The target is a DUF4352 domain-containing protein from Lentzea.

Target sequence: MGYSAEVTLNSVTTATKGGPPIDIKPESGTFVILEITYVGKKGKYPVNPMYWHLITPDGKDIDQIKGNAMLASPADDLEAGDVEAGKTLKGRVALDAKLDPGTKIVVTDVLDKPIGEWVL

Starting binder: MYSYKTLVELVEEIIKKTKDKKEKEKFKKLLEKFKEFEKILKKNPKLEKRLIKKFAKMLEKKAGVKIYKPYKV

Predicted structure:
Amino acid sequence: MGYSAEVTLNSVTTATKGGPPIDIKPESGTFVILEITYVGKKGKYPVNPMYWHLITPDGKDIDQIKGNAMLASPADDLEAGDVEAGKTLKGRVALDAKLDPGTKIVVTDVLDKPIGEWVL
Amino acid sequence: MYSYKTLVELVEEIIKKTKDKKEKEKFKKLLEKFKEFEKILKKNPKLEKRLIKKFAKMLEKKAGVKIYKPYKV
């Protein structure tokens, strides 16, 4: 591919409600908040919060379509777009899920191929 | 391609063109939420534009085509 980036999962935290303007409650009881950094290396690297997945210990795949994640509006909400070579993009992604031991976080490329994995 | 002016219209069109029953039902449930909060979304156009952009980028990936005008410049 004509693009590349370094992707870092800086932290994983939880919240019991979303941010303004909606202050929505998660359906699962928690929002899992991912703090993410992209560093562009080549070309324009595609970024979308919908590429981020939480895999439960029992194998369920949770993305932003599930529950109230789309409306959570965390601080520094990660915006869909591109990160250019030499640029850094930081942001948060909310997922409507519980955070249990053995949970995995997976990021995909535009074709849904896993490109990064973190076991929590 | 996709013709829309609002988030609700965009998601309605996605549902119409989605063939997989499970995916269609996921989007229908999401659409109900967007309709429930439509008043707040209309009062917060930056938030609505951000949500539209997520789906526009998702559709580029899924369909292999570019949504060439998801926003007004």
């Amino acid at each position: 591919m004509g693009y590349s980036a370094e992707v870092t999962l800086n932290s994983v935290t939880t919240a019991t409600k979303g941010g303004p303007p909606i202050d929505i409650k998660p359906e699962s009881g928690t929002f899992v908040i991912l703090e993410i950094t992209y560093v562009g290396k080549k070309g324009k690297y595609p970024v979308n919060p919908m590429y981020w997945h939480l895999i439960t210990p029992d194998g369920k795949d949770i993305d932003q379509i599930k529950g109230n994640a789309m409306l959570a509006s965390p601080a520094d909400d990660l915006e869909a777009g591109d990160v250019e070579a030499g640029k850094t993009l930081k942001g948060r992604v909310a997922l409507d899920a519980k955070l249990d031991p053995g949970t995995k976080i997976v990021v995909t490329d535009v074709l849904d191929k896993p490109i990064g994995e973190w076991v929590l | 391609m996709y013709s829309y002016k609002t988030l609700v219209e965009l998601v309605e069109e996605i549902i119409k063109k989605t063939k997989d029953k499970k995916e269609k039902e996921k989007f229908k449930k999401l659409l109900e939420k967007f309709k429930e909060f439509e008043k707040i979304l209309k009062k917060n156009p930056k938030l609505e534009k951000r949500l539209i952009k997520k789906f526009a980028k998702m559709l580029e990936k899924k369909a292999g085509v570019k949504i060439y005008k998801p926003y007004k410049v």

All structures and changes in binding described here are predictions, not measurements.

The first variant changes binder tyrosine 4 to isoleucine, lysine 49 to arginine and phenylalanine 55 to tyrosine. Only Phe55 has a steady contact, with target Met70. Binding is predicted to be enhanced, and this becomes the running best. Tyr55 lies against target Pro49, Met50 and Met70 and hydrogen-bonds to Gln64. Its hydroxyl probably helps anchor the ring, though the three substitutions are not separated.

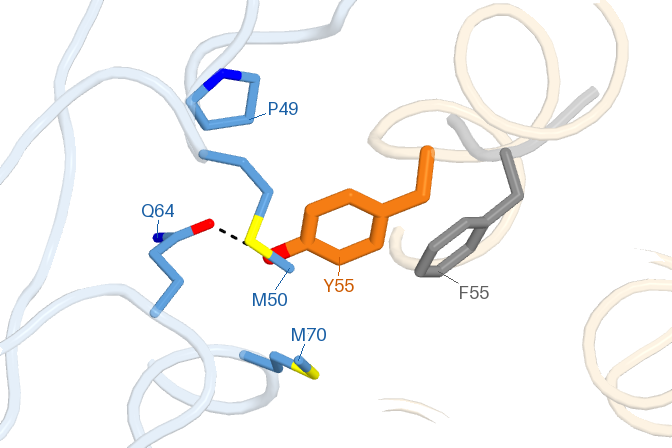
Phenylalanine 55 to tyrosine, with the old side chain gray, the new one orange, and target Pro49, Met50, Gln64 and Met70 blue. The close-ups each come from a single predicted structure, whose polar contacts are dashed; a bond that most other predictions lack is treated as absent in the text.

Next, in the binder's third helix, leucine 51 goes to phenylalanine and methionine 58 to tyrosine. They touch target Met70 and Asn48, respectively. Against the running best, the pair likely wins on predicted binding and is carried forward. Phe51 reaches target Leu71 as well as Met70, while Tyr58 stays on Asn48. The broad rings may cover this surface more fully.

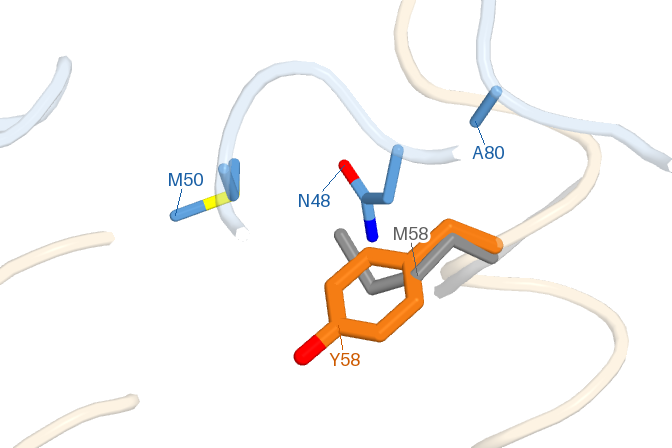
Methionine 58 to tyrosine, beside target Asn48, Met50 and Ala80.

In the binder's first helix, valine 11 goes to serine and lysine 16 to glutamate, neither having a steady target contact. The computed outcome is a more stable complex, and both substitutions are kept. The new residues also stay off the target, so direct contacts do not explain the gain.

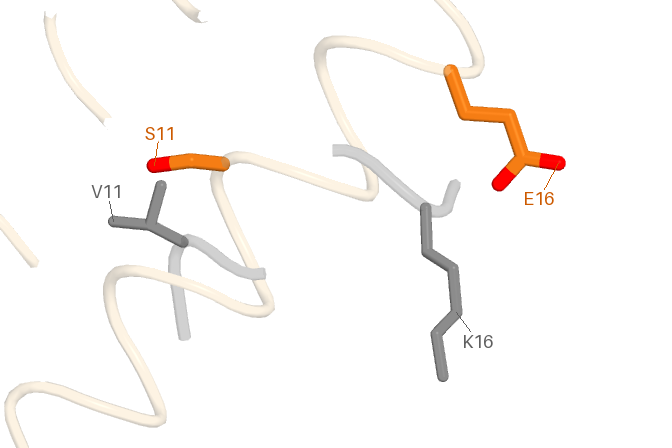
Valine 11 to serine and lysine 16 to glutamate, with no target residue close enough to draw.

Here phenylalanine 37 to tyrosine and asparagine 44 to phenylalanine are examined. Phe37, in the second helix, rests on target Met70 and Leu71, and the loop residue Asn44 on Pro21. Predicted binding is essentially unaffected, so the running best stands. Tyr37 adds a hydrogen bond to the target's Gly67 backbone and Phe44 also reaches Ile22, without evident benefit.

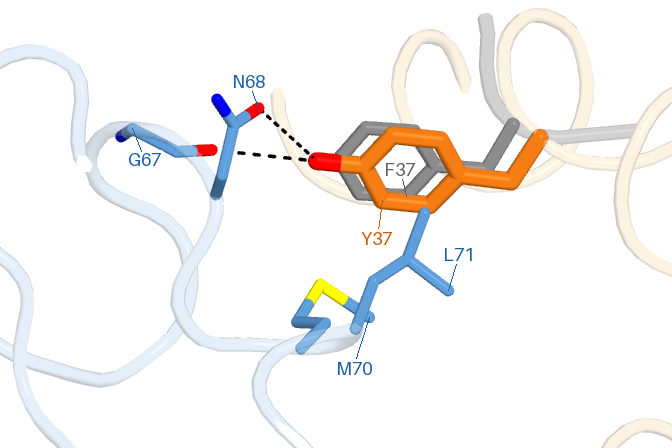
Phenylalanine 37 to tyrosine, beside target Gly67, Asn68, Met70 and Leu71.

Phenylalanine 34 to alanine comes with lysine 61 to histidine. Phe34 touches target Met70, while Lys61 touches Pro46 and forms a salt bridge with Asp82. Against the running best, the variant loses heavily on predicted binding and is dropped. Ala34 no longer reaches the target. His61 hydrogen-bonds to target Tyr51 and touches Pro46 and Val110, but lacks the salt bridge. Either loss could be responsible.

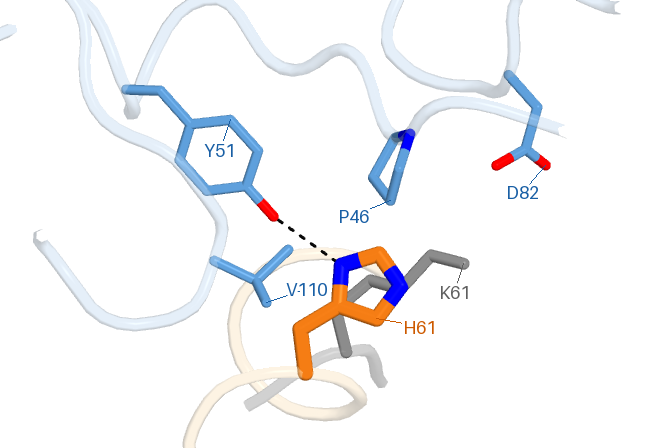
Lysine 61 to histidine, among target Pro46, Tyr51, Asp82 and Val110.

The next substitutions are phenylalanine 37 to glutamine and tyrosine 58 to glutamate. Phe37 covers target Met70 and Leu71, and Tyr58 now spans Asn48, Met50 and Tyr51. The modelled complex is destabilized, and neither is kept. Gln37 retains only Leu71, while Glu58 hydrogen-bonds to target Asn48 and Tyr51 but leaves Met50. Polar bonds seem a poor exchange for rings lying on methionines.

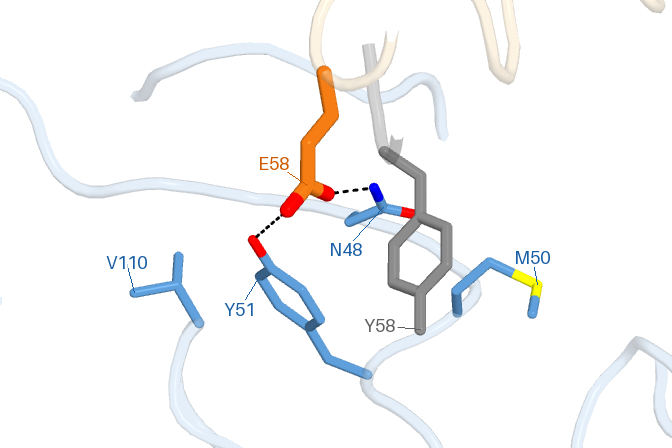
Tyrosine 58 to glutamate, near target Asn48, Met50, Tyr51 and Val110.

Here tyrosine 55 to phenylalanine and tyrosine 58 to methionine restore two starting residues. Tyr55 contacts target Met50, Gln64 and Met70, and Tyr58 contacts Asn48, Met50 and Tyr51. Predicted binding is sharply diminished, and the tyrosines stay. The binder shifts on the target, Phe55 has no steady contact, and Met58 holds only Met50. Together, the tyrosines probably help set the binder's position.

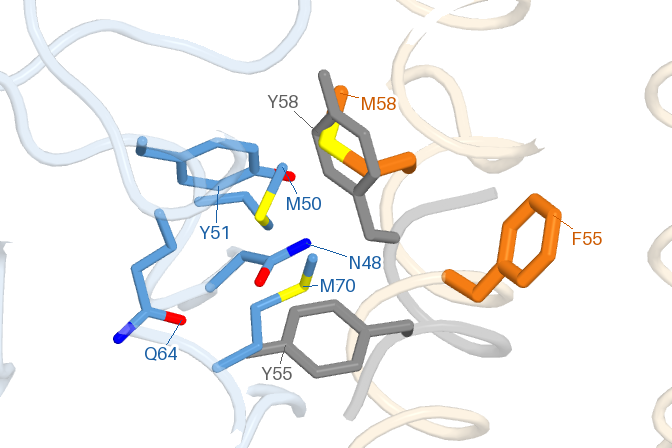
Tyrosine 55 to phenylalanine and tyrosine 58 to methionine, with target Asn48, Met50, Tyr51, Gln64 and Met70.

Glutamate 23 to arginine is paired with phenylalanine 51 to leucine. Glu23 sits near the like charge of target Asp112, and Phe51 touches Met70 and Leu71. Against the running best, the pair likely loses on computed binding and is set aside. Arg23 finds no steady partner, Leu51 misses Leu71, and binder Phe34 loses Met70. Thinner hydrophobic packing is the more plausible cause.

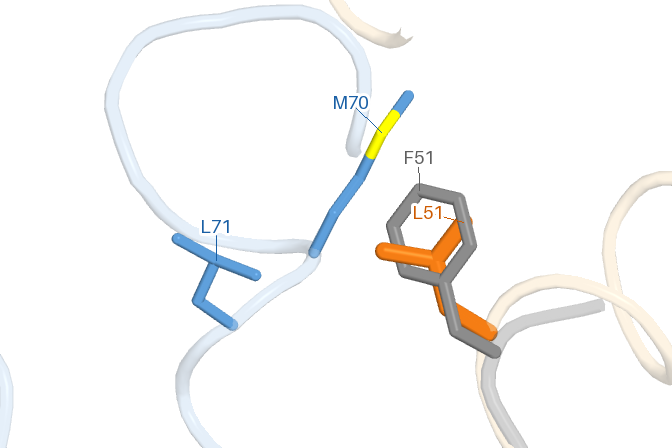
Phenylalanine 51 to leucine, beside target Met70 and Leu71.

Lysine 29 to valine, isoleucine 40 to valine and valine 73 to glutamine follow. Lys29 grazes target Ile65, Ile40 touches Ile22, and the terminal Val73 makes a backbone hydrogen bond with Gly2. The predicted outcome is a largely unchanged complex, and the running best remains. Val29 settles on Ile65, Val40 keeps Ile22, and Gln73 lets go. These positions may be tolerant, or small effects may cancel.

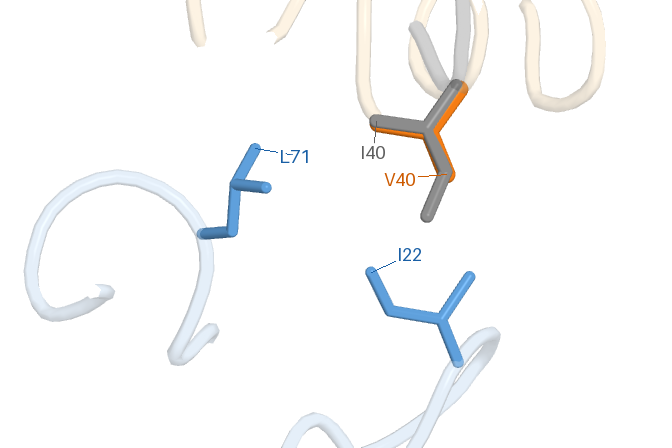
Isoleucine 40 to valine, near target Ile22 and Leu71.

Here glutamate 23 to asparagine, phenylalanine 34 to lysine and leucine 41 to phenylalanine are examined. The old residues lie by target Asp112, Met70 and Leu71, respectively. Binding is predicted to be greatly diminished, so none is kept. Asn23 skims Asp112 and Phe41 keeps Leu71, but Lys34 makes no steady contact, and binder Lys33 and Phe37 lose Met70. As with alanine, removing the ring at 34 may loosen the surrounding cluster.

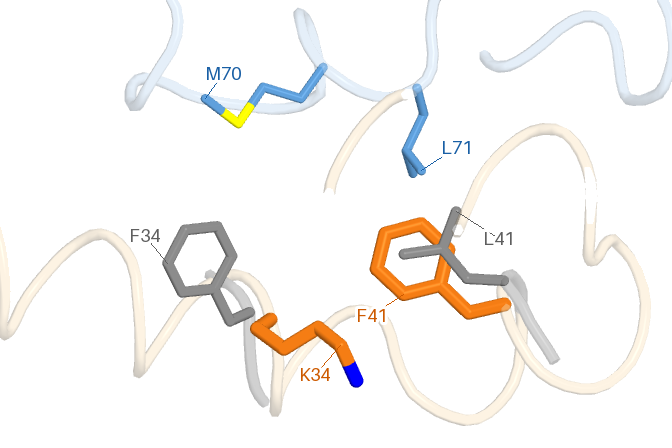
Phenylalanine 34 to lysine and leucine 41 to phenylalanine, with target Met70 and Leu71.

Lysine 29 to glutamine accompanies tyrosine 55 to tryptophan. Lys29 brushes target Ile65, while Tyr55 lies on Met50 and Met70 and bonds to Gln64. Against the running best, the variant loses badly on predicted binding and is discarded. Gln29 still brushes Ile65, but Trp55 has no steady contact, and the salt bridges to target Asp77 and Asp82 disappear. Tryptophan's larger ring probably fits poorly and cannot reproduce the hydroxyl's bond.

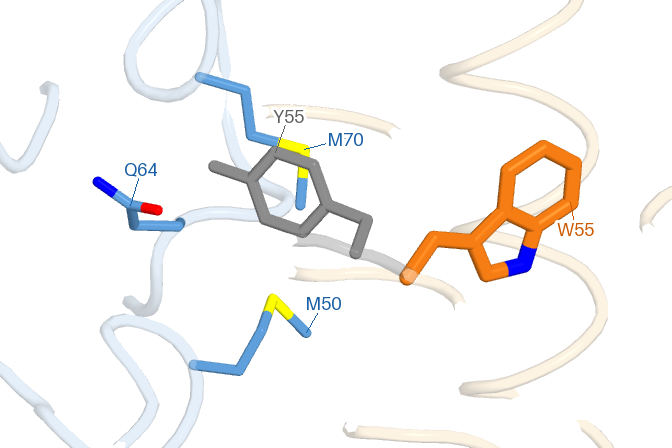
Tyrosine 55 to tryptophan, near target Met50, Gln64 and Met70.

Next come glutamate 23 to lysine, valine 65 to isoleucine and tyrosine 68 to lysine. Glu23 is near target Asp112, Val65 grazes Leu111, and Tyr68 has no steady contact. The modelled complex is about as stable as before, and the running best holds. None of the new residues engages the target, and removing the like-charge pairing brings no visible gain.

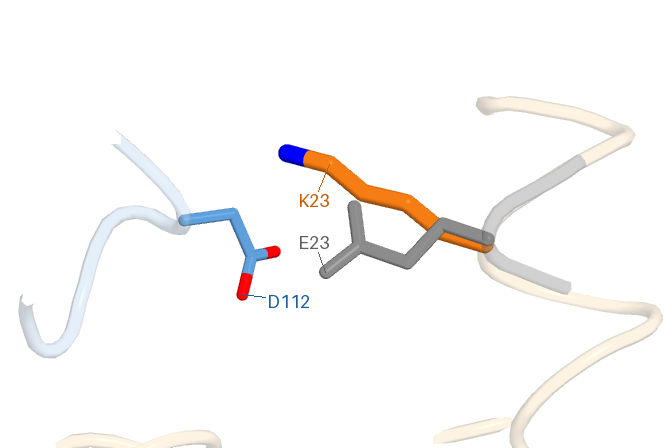
Glutamate 23 to lysine, with target Asp112.

Here isoleucine 40 to alanine and tyrosine 58 to leucine are examined. Ile40 touches target Ile22, and Tyr58 touches Asn48, Met50 and Tyr51. Predicted binding is diminished, and both are dropped. Ala40 loses Ile22 and only skims Leu71, while Leu58 keeps just Met50. Both smaller side chains probably leave target surface uncovered.

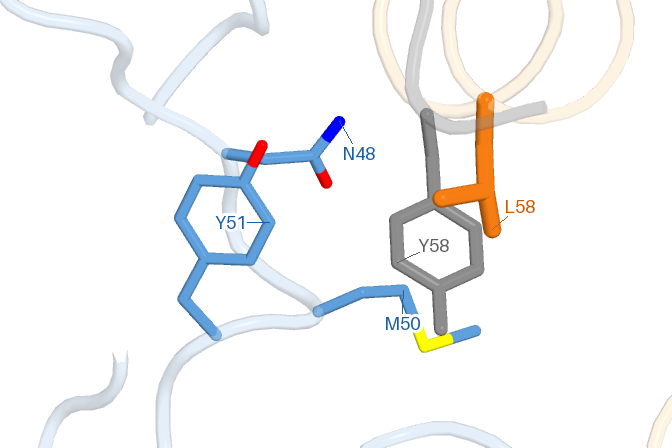
Tyrosine 58 to leucine, beside target Asn48, Met50 and Tyr51.

Phenylalanine 37 to tyrosine returns, with lysine 57 to arginine. Phe37 rests on target Met70 and Leu71, and Lys57 on Ala80 and Gly81. Against the running best, the pair likely ties on predicted binding and is not adopted. Both keep their packing; Tyr37 adds hydrogen bonds to target Gly67 and Asn68, and Arg57 a salt bridge to Asp82. Such bonds may only repay the cost of displacing water.

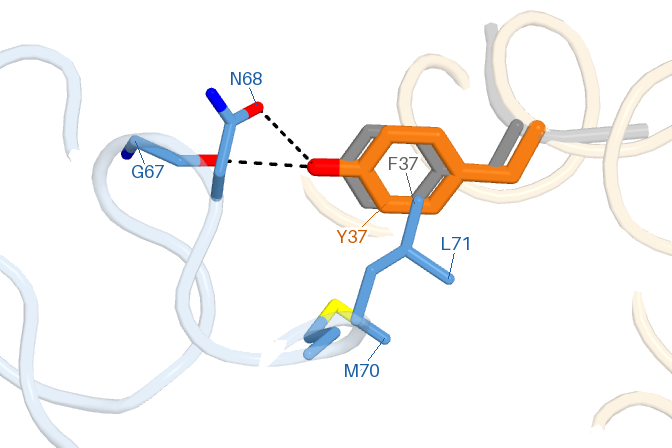
Phenylalanine 37 to tyrosine, with target Gly67, Asn68, Met70 and Leu71.

Phenylalanine 51 to leucine joins tyrosine 58 to glutamine and lysine 62 to arginine. Phe51 covers target Met70 and Leu71, and Tyr58 covers Asn48, Met50 and Tyr51. Lys62 bonds to the target's Val110 backbone and pairs with Asp112. The computed outcome is a less stable complex, so the running best stays. Leu51 misses Leu71, Gln58 trades Met50 and Tyr51 for Ala80 and Gly81, and Arg62 disengages. Any of these could contribute.

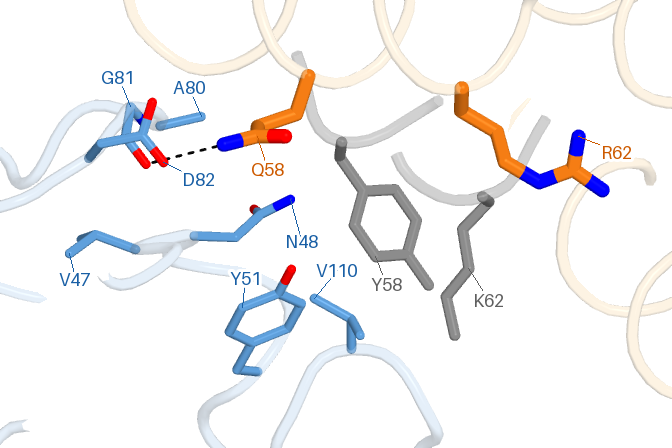
Tyrosine 58 to glutamine and lysine 62 to arginine, near target Asn48, Tyr51, Ala80, Gly81 and Val110.

Here lysine 29 to isoleucine and lysine 62 to arginine are examined. Lys29 grazes target Ile65, and Lys62 holds Val110 and Asp112. Binding is predicted to be diminished, and neither is kept. Ile29 lies against Ile65, but Arg62 again makes no steady contact. Despite the same charge, its broader tip may not suit the spot lysine occupies.

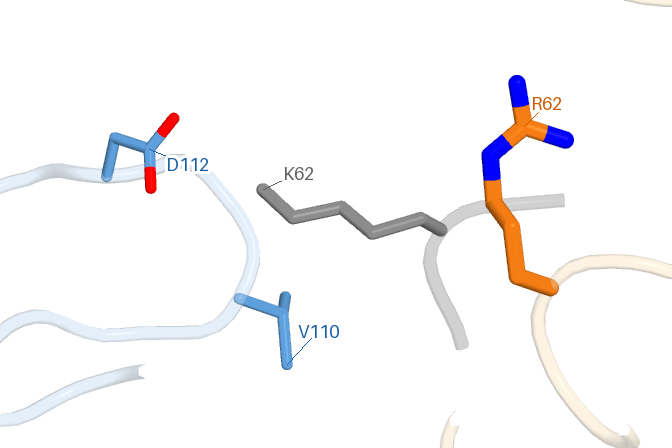
Lysine 62 to arginine, with target Val110 and Asp112.

The best design overall is the third variant, predicted to bind far better than the start, with a confidently modelled interface. It carries Ile4, Ser11, Glu16, Arg49, Phe51, Tyr55 and Tyr58.

Final binder: MYSIKTLVELSEEIIEKTKDKKEKEKFKKLLEKFKEFEKILKKNPKLERRFIKKYAKYLEKKAGVKIYKPYKV

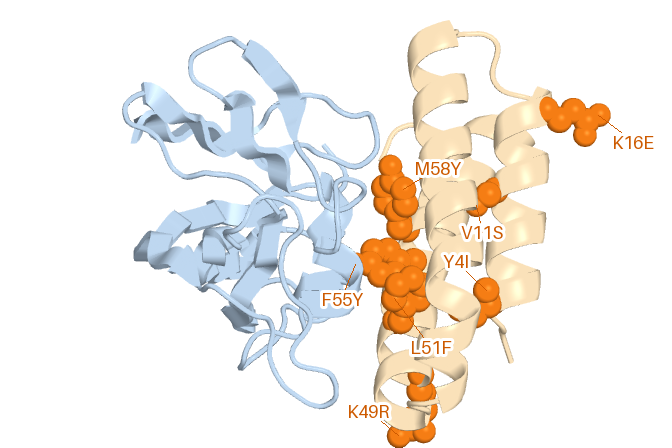
The final complex, with the target pale blue, the binder pale orange and side chains that differ from the start as orange spheres.

The predictions favor aromatic cover for the target's Met50, Met70 and Leu71, supplied by the binder's second and third helices. That means phenylalanine at 34 and 51, phenylalanine or tyrosine at 37, and tyrosine at 55 and 58, with Tyr55 also bonding to target Gln64. Around this core, they favor isoleucine or valine at 40 against target Ile22, and lysines at 61 and 62 facing target Asp82 and Asp112.

They disfavor smaller or non-aromatic replacements for those rings, phenylalanine or tryptophan at 55, and arginine at 62, although each was tried alongside other substitutions. Extra polar bonds from 37 or 57, and removing the negative charge at 23, bring no predicted gain.